Fitting a Helical Minibinder to HupB

A protein surface that mixes hydrocarbon with charge poses a chemical problem: a partner must shield the nonpolar groups from water without stranding the charged ones. The site considered here, on the DNA-binding protein HupB from Actinomycetes, was such a surface, largely helical, with leucine, isoleucine and alanine lying among aspartate, lysine and arginine. The binder had 63 residues and approached it with two helices and an N-terminal loop. All structures and outcomes were predicted by computation, and none was tested by experiment.

Target sequence: MNKADLVAELAEKLDINQADAAAAIEGTLDIIVRSVAQGKSVTIMGFGTFESRERAPRTARNPHTGDPIEVPATRSPAFRPGNYFRAVVKDGREDDGGISVRRSSSHTGFDA

Starting binder sequence: SNHEFSDRTTRRLAGAITAILAALMMLLDAKENGRTSEIEPIKRALRAALDERERIIREDLES

Predicted complex (target, then binder):
């Protein structure tokens, strides 16, 4: 499943046009990327937390020459799944009638 | 360029996205529970939140 498939499924499930579904999905992803790039984290209750992590410097090999190259410390994005998401995947609840992140009992979504 | 938003614009966009997501979650809940009378008002709220997002982006690009 790619982004276009996700957009089409959301649009069908909610009976909204694909342009609006795409804007919602793309807008959410864009804000997550921008926020994490600024060193902020984004928490979606019942789903998980998007954040940046420091990666230690290391030595790698040039694939053409085999020579060592120094890779400096970097930051990379990471996702920490929430307890509900982990439990649903562990239990294999694919047949629970679409029980999803909204069963985390929050109507507010994530913070602004 | 257009991928670099200020902190203020980023906070405004996060607020608009929160409203979009809230409307989507309400729409899913209404559909799953057969509350069909709520669907059109929720779709109007979704439209308003999407329009707000577009306005915030447009204002940032014009600044």
């Amino acid at each position: 499943m790619n982004k276009a498939d996700l957009v089409a499924e959301l649009a069908e499930k909610l009976d909204i046009n694909q342009a609006d579904a795409a804007a919602a999905i793309e807008g959410t992803l864009d804000i997550i990327v921008r926020s994490v790039a600024q060193g902020k984290s984004v928490t979606i209750m019942g789903f998980g937390t998007f954040e940046s992590r420091e990666r230690a410097p290391r030595t790698a090999r040039n694939p053409h020459t085999g020579d060592p190259i120094e890779v400096p410390a970097t930051r990379s994005p990471a996702f920490r799944p929430g307890n509900y998401f982990r439990a649903v995947v562990k239990d294999g609840r694919e047949d629970d009638g679409g029980i999803s992140v909204r069963r985390s009992s929050s109507h507010t979504g994530f913070d602004a | 360029s257009n991928h670099e938003f200020s902190d203020r614009t980023t906070r405004r966009l996060a607020g608009a996205i929160t409203a979009i997501l809230a409307a989507l979650m309400m729409l899913l809940d209404a559909k799953e529970n057969g509350r069909t009378s709520e669907i059109e008002p929720i779709k109007r709220a979704l439209r308003a939140a999407l329009d707000e997002r577009e306005r915030i982006i447009r204002e940032d690009l014009e600044s």

Each mutant was made from, and compared with, the best design so far, called the reference. Residues belong to the binder unless assigned to the target.

Leu27→Tyr/Glu32→Ala, placed in the starting design, was predicted to be highly unfavorable to binding. Leu27 had rested against target Leu14, while Glu32 only grazed target Lys13. The mutant could not be placed reliably on the target. Tyrosine may have been too bulky for the leucine's place, although the two changes were not separated.

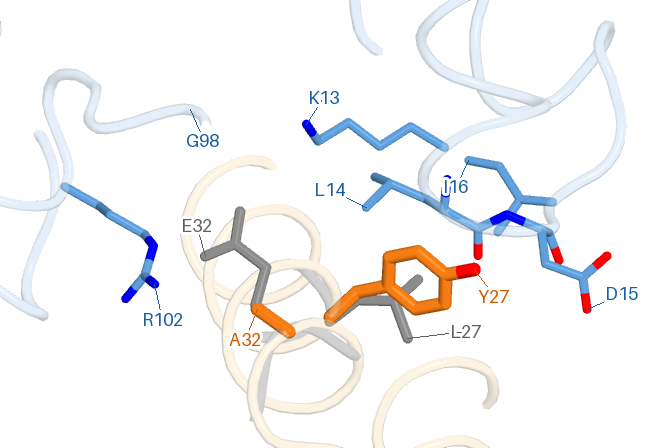
Leu27→Tyr/Glu32→Ala is overlaid on the reference pose, with old side chains in gray, new ones in orange and target residues, including Lys13, Leu14 and Arg102, in blue. Throughout, dashed lines are the polar contacts of just the one model drawn; the text follows the consensus of the predictions, so the two can differ.

Introduced into the same reference, Asp7→Tyr/Leu13→Ile was a setback for predicted binding. Isoleucine kept the leucine's contact with target Ile31, but tyrosine lost the aspartate's faint approach to target Gln38 and Lys40. New packing of Leu21 against target Thr28 and Lys43 against target Ile16 did not compensate. Removing a negative charge near a lysine was one possible cost.

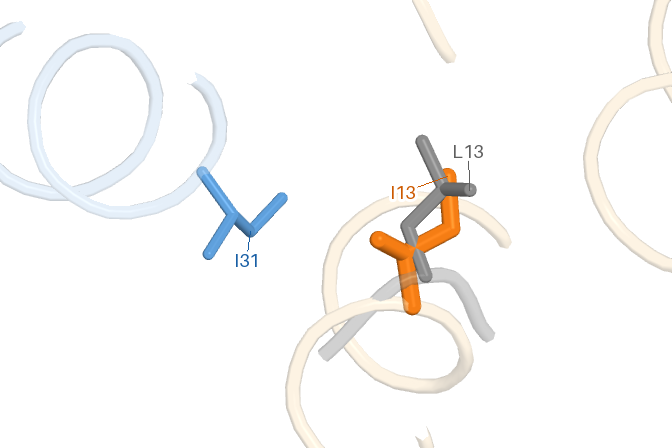
Leu13→Ile is shown beside target Ile31.

The binder carrying Phe5→His/Lys31→Glu fell far short of the reference in modelled binding. Phe5 had lain against target Arg34, and Lys31 against target Lys13 and Leu14, but the mutant had no dependable binding position. Either the more polar ring or the shorter, oppositely charged side chain could have spoiled the packing.

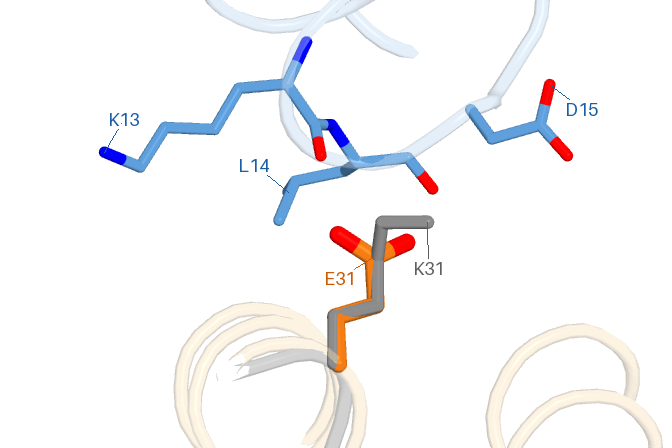
Lys31→Glu is overlaid on the reference pose near target Lys13, Leu14 and Asp15.

Leu27→Val alone appeared strongly unfavorable to computed binding. Where leucine had reached target Leu14, the valine mutant gave no credible complex. Valine is also nonpolar but is one carbon shorter and less suited to a helix, which suggested that this position needed the reach and shape of leucine.

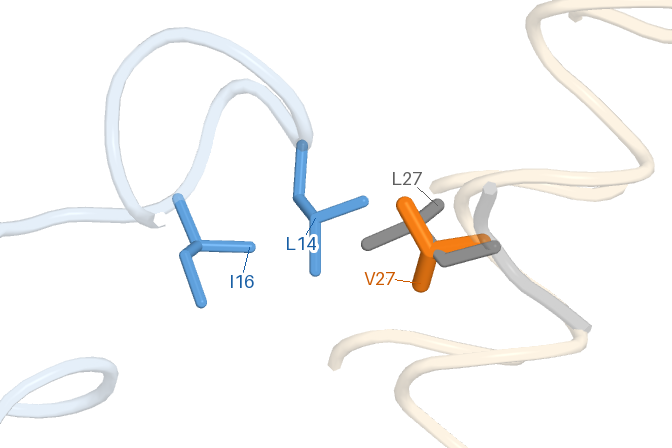
Leu27→Val is shown with target Leu14 and Ile16.

Introduced into the second helix, Leu46→Phe/Arg47→Lys improved predicted binding. Leu46 had touched only target Ile16, whereas phenylalanine extended to target Asp20 and Ala24 as well. Lysine preserved the salt bridge that arginine had made with target Asp20. The broader ring plausibly covered surface that leucine had left open, and this mutant became the reference.

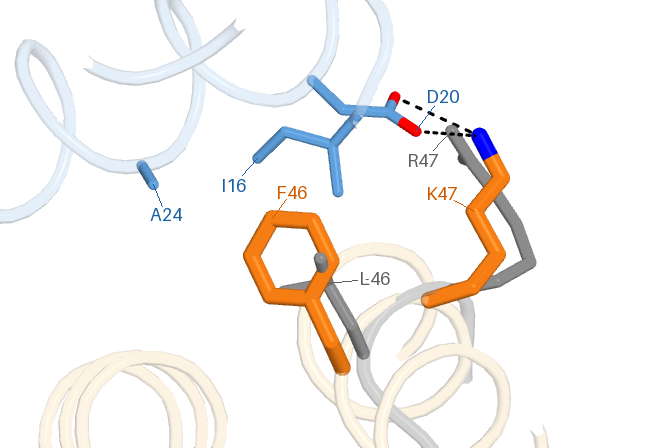
Leu46→Phe/Arg47→Lys is shown with target Ile16, Asp20 and Ala24.

The mutant carrying the reversal Phe46→Leu underperformed the new reference in computed binding. Its contact shrank back to target Ile16 alone. Because Lys47 stayed in place, the comparison isolated a contribution from the phenylalanine, which was retained.

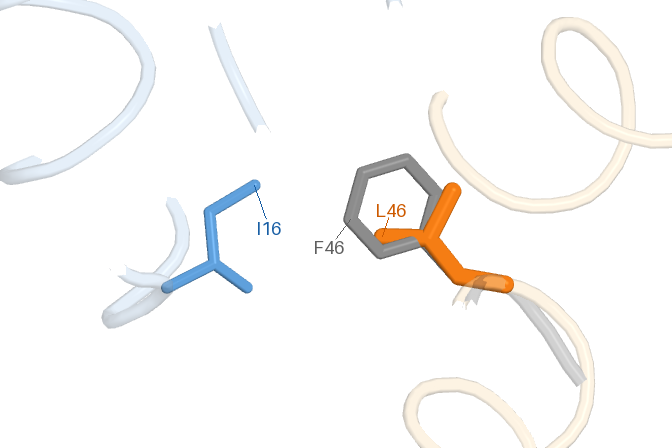
Phe46→Leu is shown beside target Ile16, with the reference overlaid on the mutant pose.

Ile17→Thr/Leu24→Thr seemed, in the prediction, very unfavorable to binding. Ile17 had packed against target Gly27 and Thr28, and threonine met target Thr28 and Ile31 instead. At position 24, firm contact with target Leu14 dwindled to a brush with target Leu10 and Leu14. Although Thr18 gained contact with target Phe110, exchanging hydrocarbon for hydroxyl groups probably weakened the nonpolar face of the first helix.

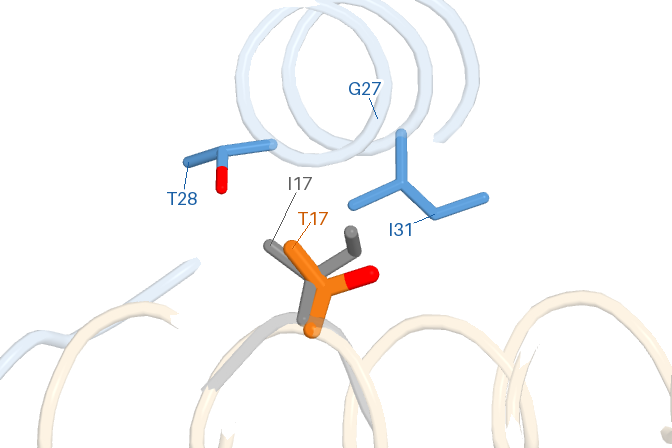
Ile17→Thr is shown with target Gly27, Thr28 and Ile31, with the reference overlaid on the mutant pose.

Introduced alone, Ile17→Asn was a large setback for modelled binding. Asparagine left target Thr28, touched target Gly27 and Ile31, and hydrogen-bonded to target Asp30. The binder shifted, bringing Leu21 to target Ile31, Leu24 to target Leu10, and Glu32 into a salt bridge with target Lys13, while His3 and Phe5 lost their hold on target Arg34. The new polar contacts apparently did not repay the disturbance to the loop.

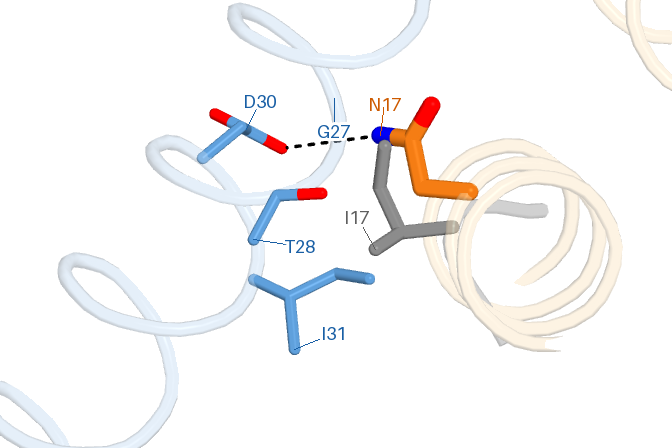
Ile17→Asn is shown with target Gly27, Thr28, Asp30 and Ile31.

The binder carrying Ile17→Glu/Leu21→Val was predicted to bind far less well than the reference. Ile17 had covered target Gly27 and Thr28, with Leu21 just reaching the latter, and the mutant found no well-defined position. Burying a carboxylate is costly and offered a likely explanation, though shortening Leu21 may have contributed.

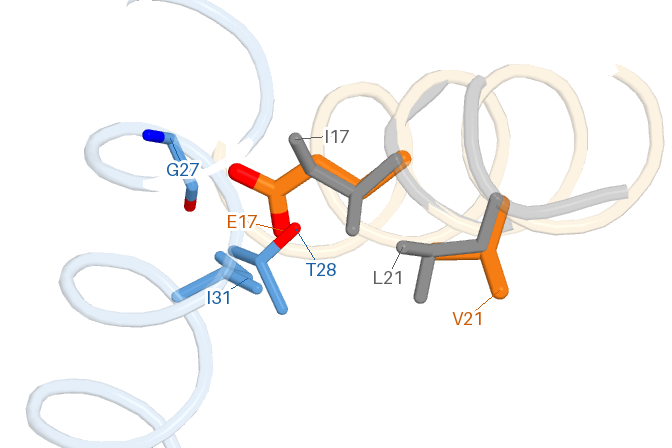
Ile17→Glu/Leu21→Val is overlaid on the reference pose near target Gly27, Thr28 and Ile31.

Asn2→Thr/Leu13→His appeared highly unfavorable to computed binding. Position 2 made no lasting contact in either form. Histidine still met target Ile31, but the backbone hydrogen bond between His3 and target Arg34 disappeared. A polar ring was presumably a poor partner for the target's isoleucine.

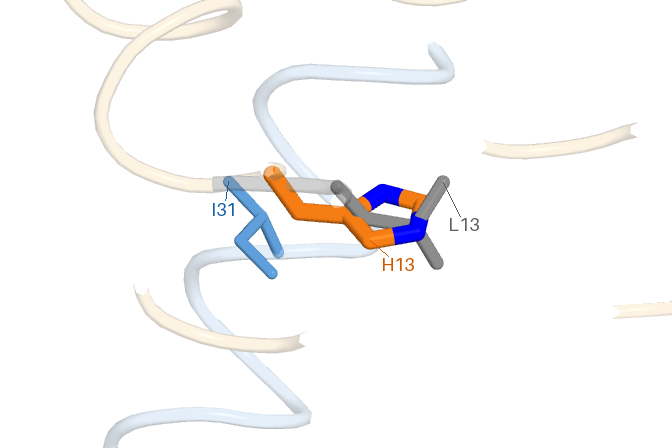
Leu13→His is shown beside target Ile31.

Introduced into the reference, Leu13→Val was an improvement for predicted binding. Valine kept the contact with target Ile31, and the gains came nearby: Phe5 added packing against that same isoleucine and a backbone hydrogen bond to target Gln38, and Asp7 formed a salt bridge with target Lys40. Lys43 lost its packing against target Asp15. The smaller side chain may have let the N-terminal segment settle closer, and the change was carried forward.

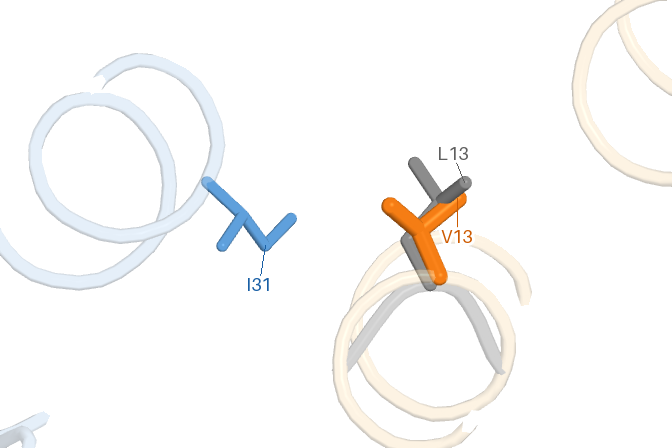
Leu13→Val is shown beside target Ile31, with the previous reference overlaid on the mutant pose.

The mutant carrying Val13→Thr/Phe46→Asp greatly underperformed this reference in modelled binding. No reliable complex remained. The changes put a hydroxyl where valine had met target Ile31, and a carboxylate where phenylalanine had covered target Ile16, Asp20 and Ala24. Lost packing and repulsion from target Asp20 were plausible causes, but neither change was tested alone.

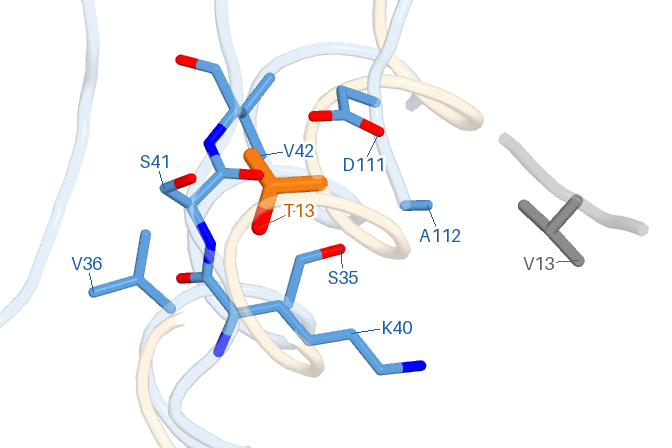
Val13→Thr is overlaid on the reference pose, with target residues including Ser35, Val36 and Lys40.

Phe5→Glu was computed to be strongly unfavorable to binding. Phenylalanine had packed against target Ile31 and Arg34, with a backbone hydrogen bond to target Gln38, and without it the binder's position became uncertain. Although glutamate could in principle pair with arginine, this spot seemed to need a broad nonpolar surface more than a complementary charge.

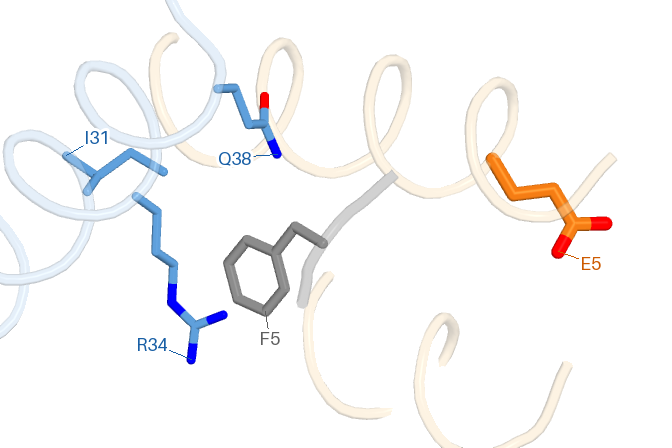
Phe5→Glu is overlaid on the reference pose near target Ile31, Arg34 and Gln38.

Introduced into the first helix, Asp7→Glu was about neutral for predicted binding. The salt bridge to target Lys40 gave way to glancing contacts with target Gln38 and Lys40, implying that this ion pair contributed little. The reference kept its aspartate.

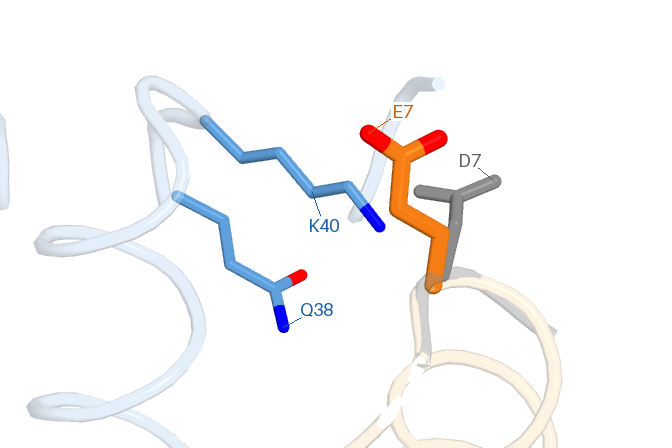
Asp7→Glu is shown with target Gln38 and Lys40.

The binder carrying Ile17→Val outperformed the reference in computed binding. Valine stayed against target Thr28 and Ile31 but released target Gly27, which Arg53 now touched. Leu50 gained contact with target Ala24, while Ala14 lost contact with target Phe110. Trimming the side chain while keeping it nonpolar may have allowed the second helix a closer approach. This mutant became the reference.

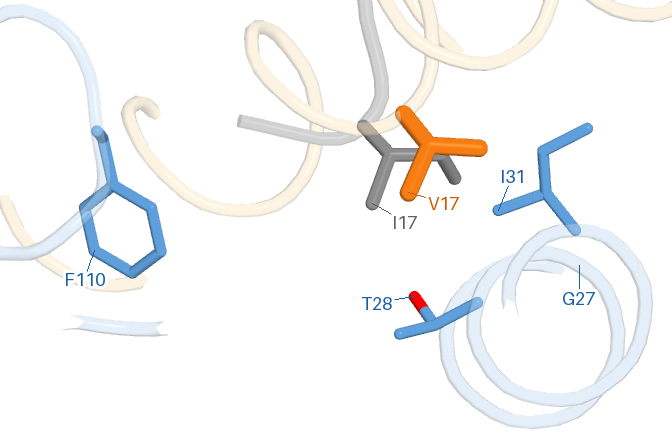
Ile17→Val is shown with target Gly27, Thr28, Ile31 and Phe110.

Leu50→Phe appeared very unfavorable to modelled binding. Leucine had fitted against target Asp20, Ala23 and Ala24, whereas the mutant could not be positioned with confidence. The same exchange had helped at position 46, but here there was probably no room for a ring against the target helix.

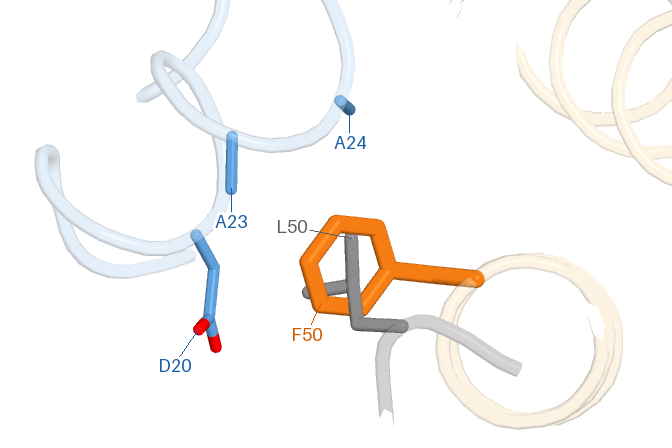
Leu50→Phe is shown with target Asp20, Ala23 and Ala24.

Introduced into the reference, Arg53→Asp was a severe setback for predicted binding. Arginine had lain over target Gly27, and the mutant gave no trustworthy complex. Aspartate probably lacked the reach for that contact, and its charge may have been repelled by nearby target Asp30.

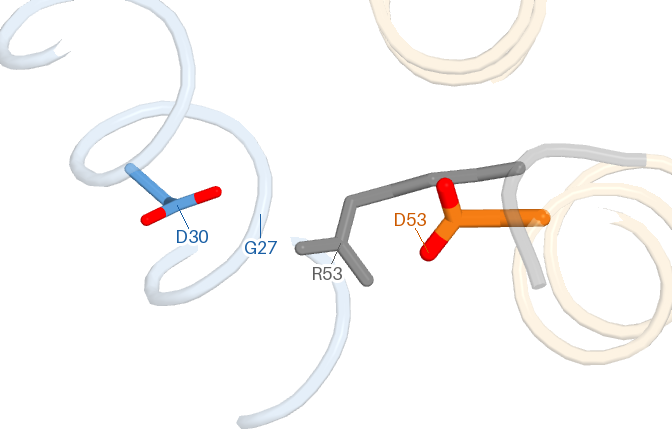
Arg53→Asp is shown with target Gly27 and Asp30.

The mutant carrying Glu4→Ala/Leu21→Phe fell far below the reference in computed binding. Position 4 only skimmed target Arg34 before and after. Leu21, however, had bridged target Thr28 and Phe110, and phenylalanine left both for target Ile99. A poorly fitting ring was the likelier cause, though it was not isolated.

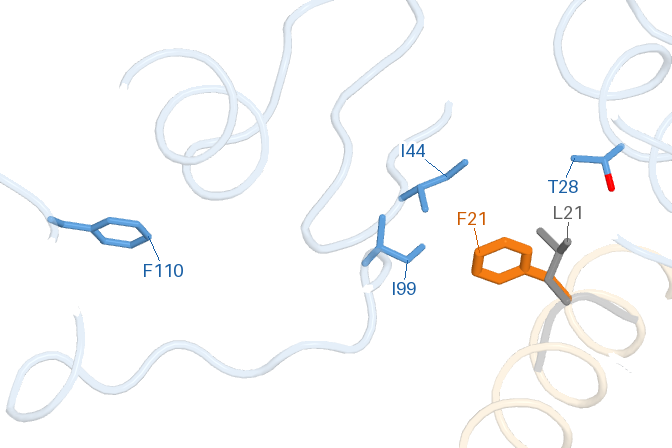
Leu21→Phe is shown with target Thr28, Ile44, Ile99 and Phe110.

The best design overall carried Leu13→Val/Ile17→Val/Leu46→Phe/Arg47→Lys. It had a confidently modelled interface and was predicted to bind far better than the starting design.

Final binder sequence: SNHEFSDRTTRRVAGAVTAILAALMMLLDAKENGRTSEIEPIKRAFKAALDERERIIREDLES

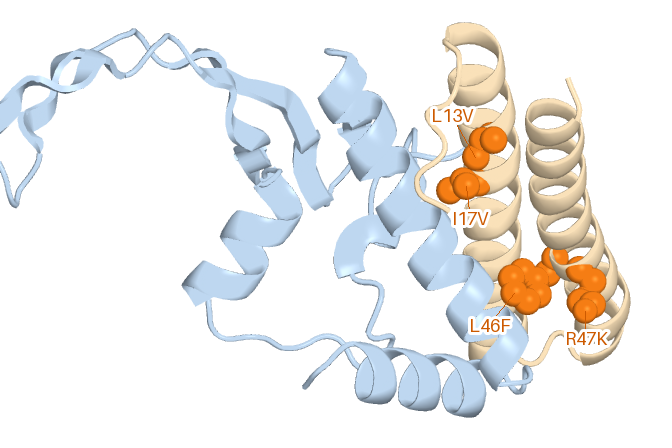
The final complex is shown with the target in pale blue, the binder in pale orange and the side chains that differ from the start as orange spheres.

Against this target, the predictions favored a nonpolar face with side chains sized to each position. On the first helix, that meant valine at positions 13 and 17 beside target Ile31, leucine at 21 between target Thr28 and Phe110, and leucine at 24 and 27 against target Leu14, although the evidence for 21 and 24 came only from paired changes. On the second, it meant phenylalanine at 46 across target Ile16, Asp20 and Ala24, leucine at 50, and the long arginine at 53 over target Gly27. Phe5 held the loop against target Ile31 and Arg34, while Lys43 and Lys47 paired with target Asp15 and Asp20, charges that were never removed to test their worth. The predictions argued against polar or charged groups at 5, 13, 17 and 46, aspartate at 53, a shortened side chain at 27, and an aromatic ring at 50 or, less certainly, at 21 and 27.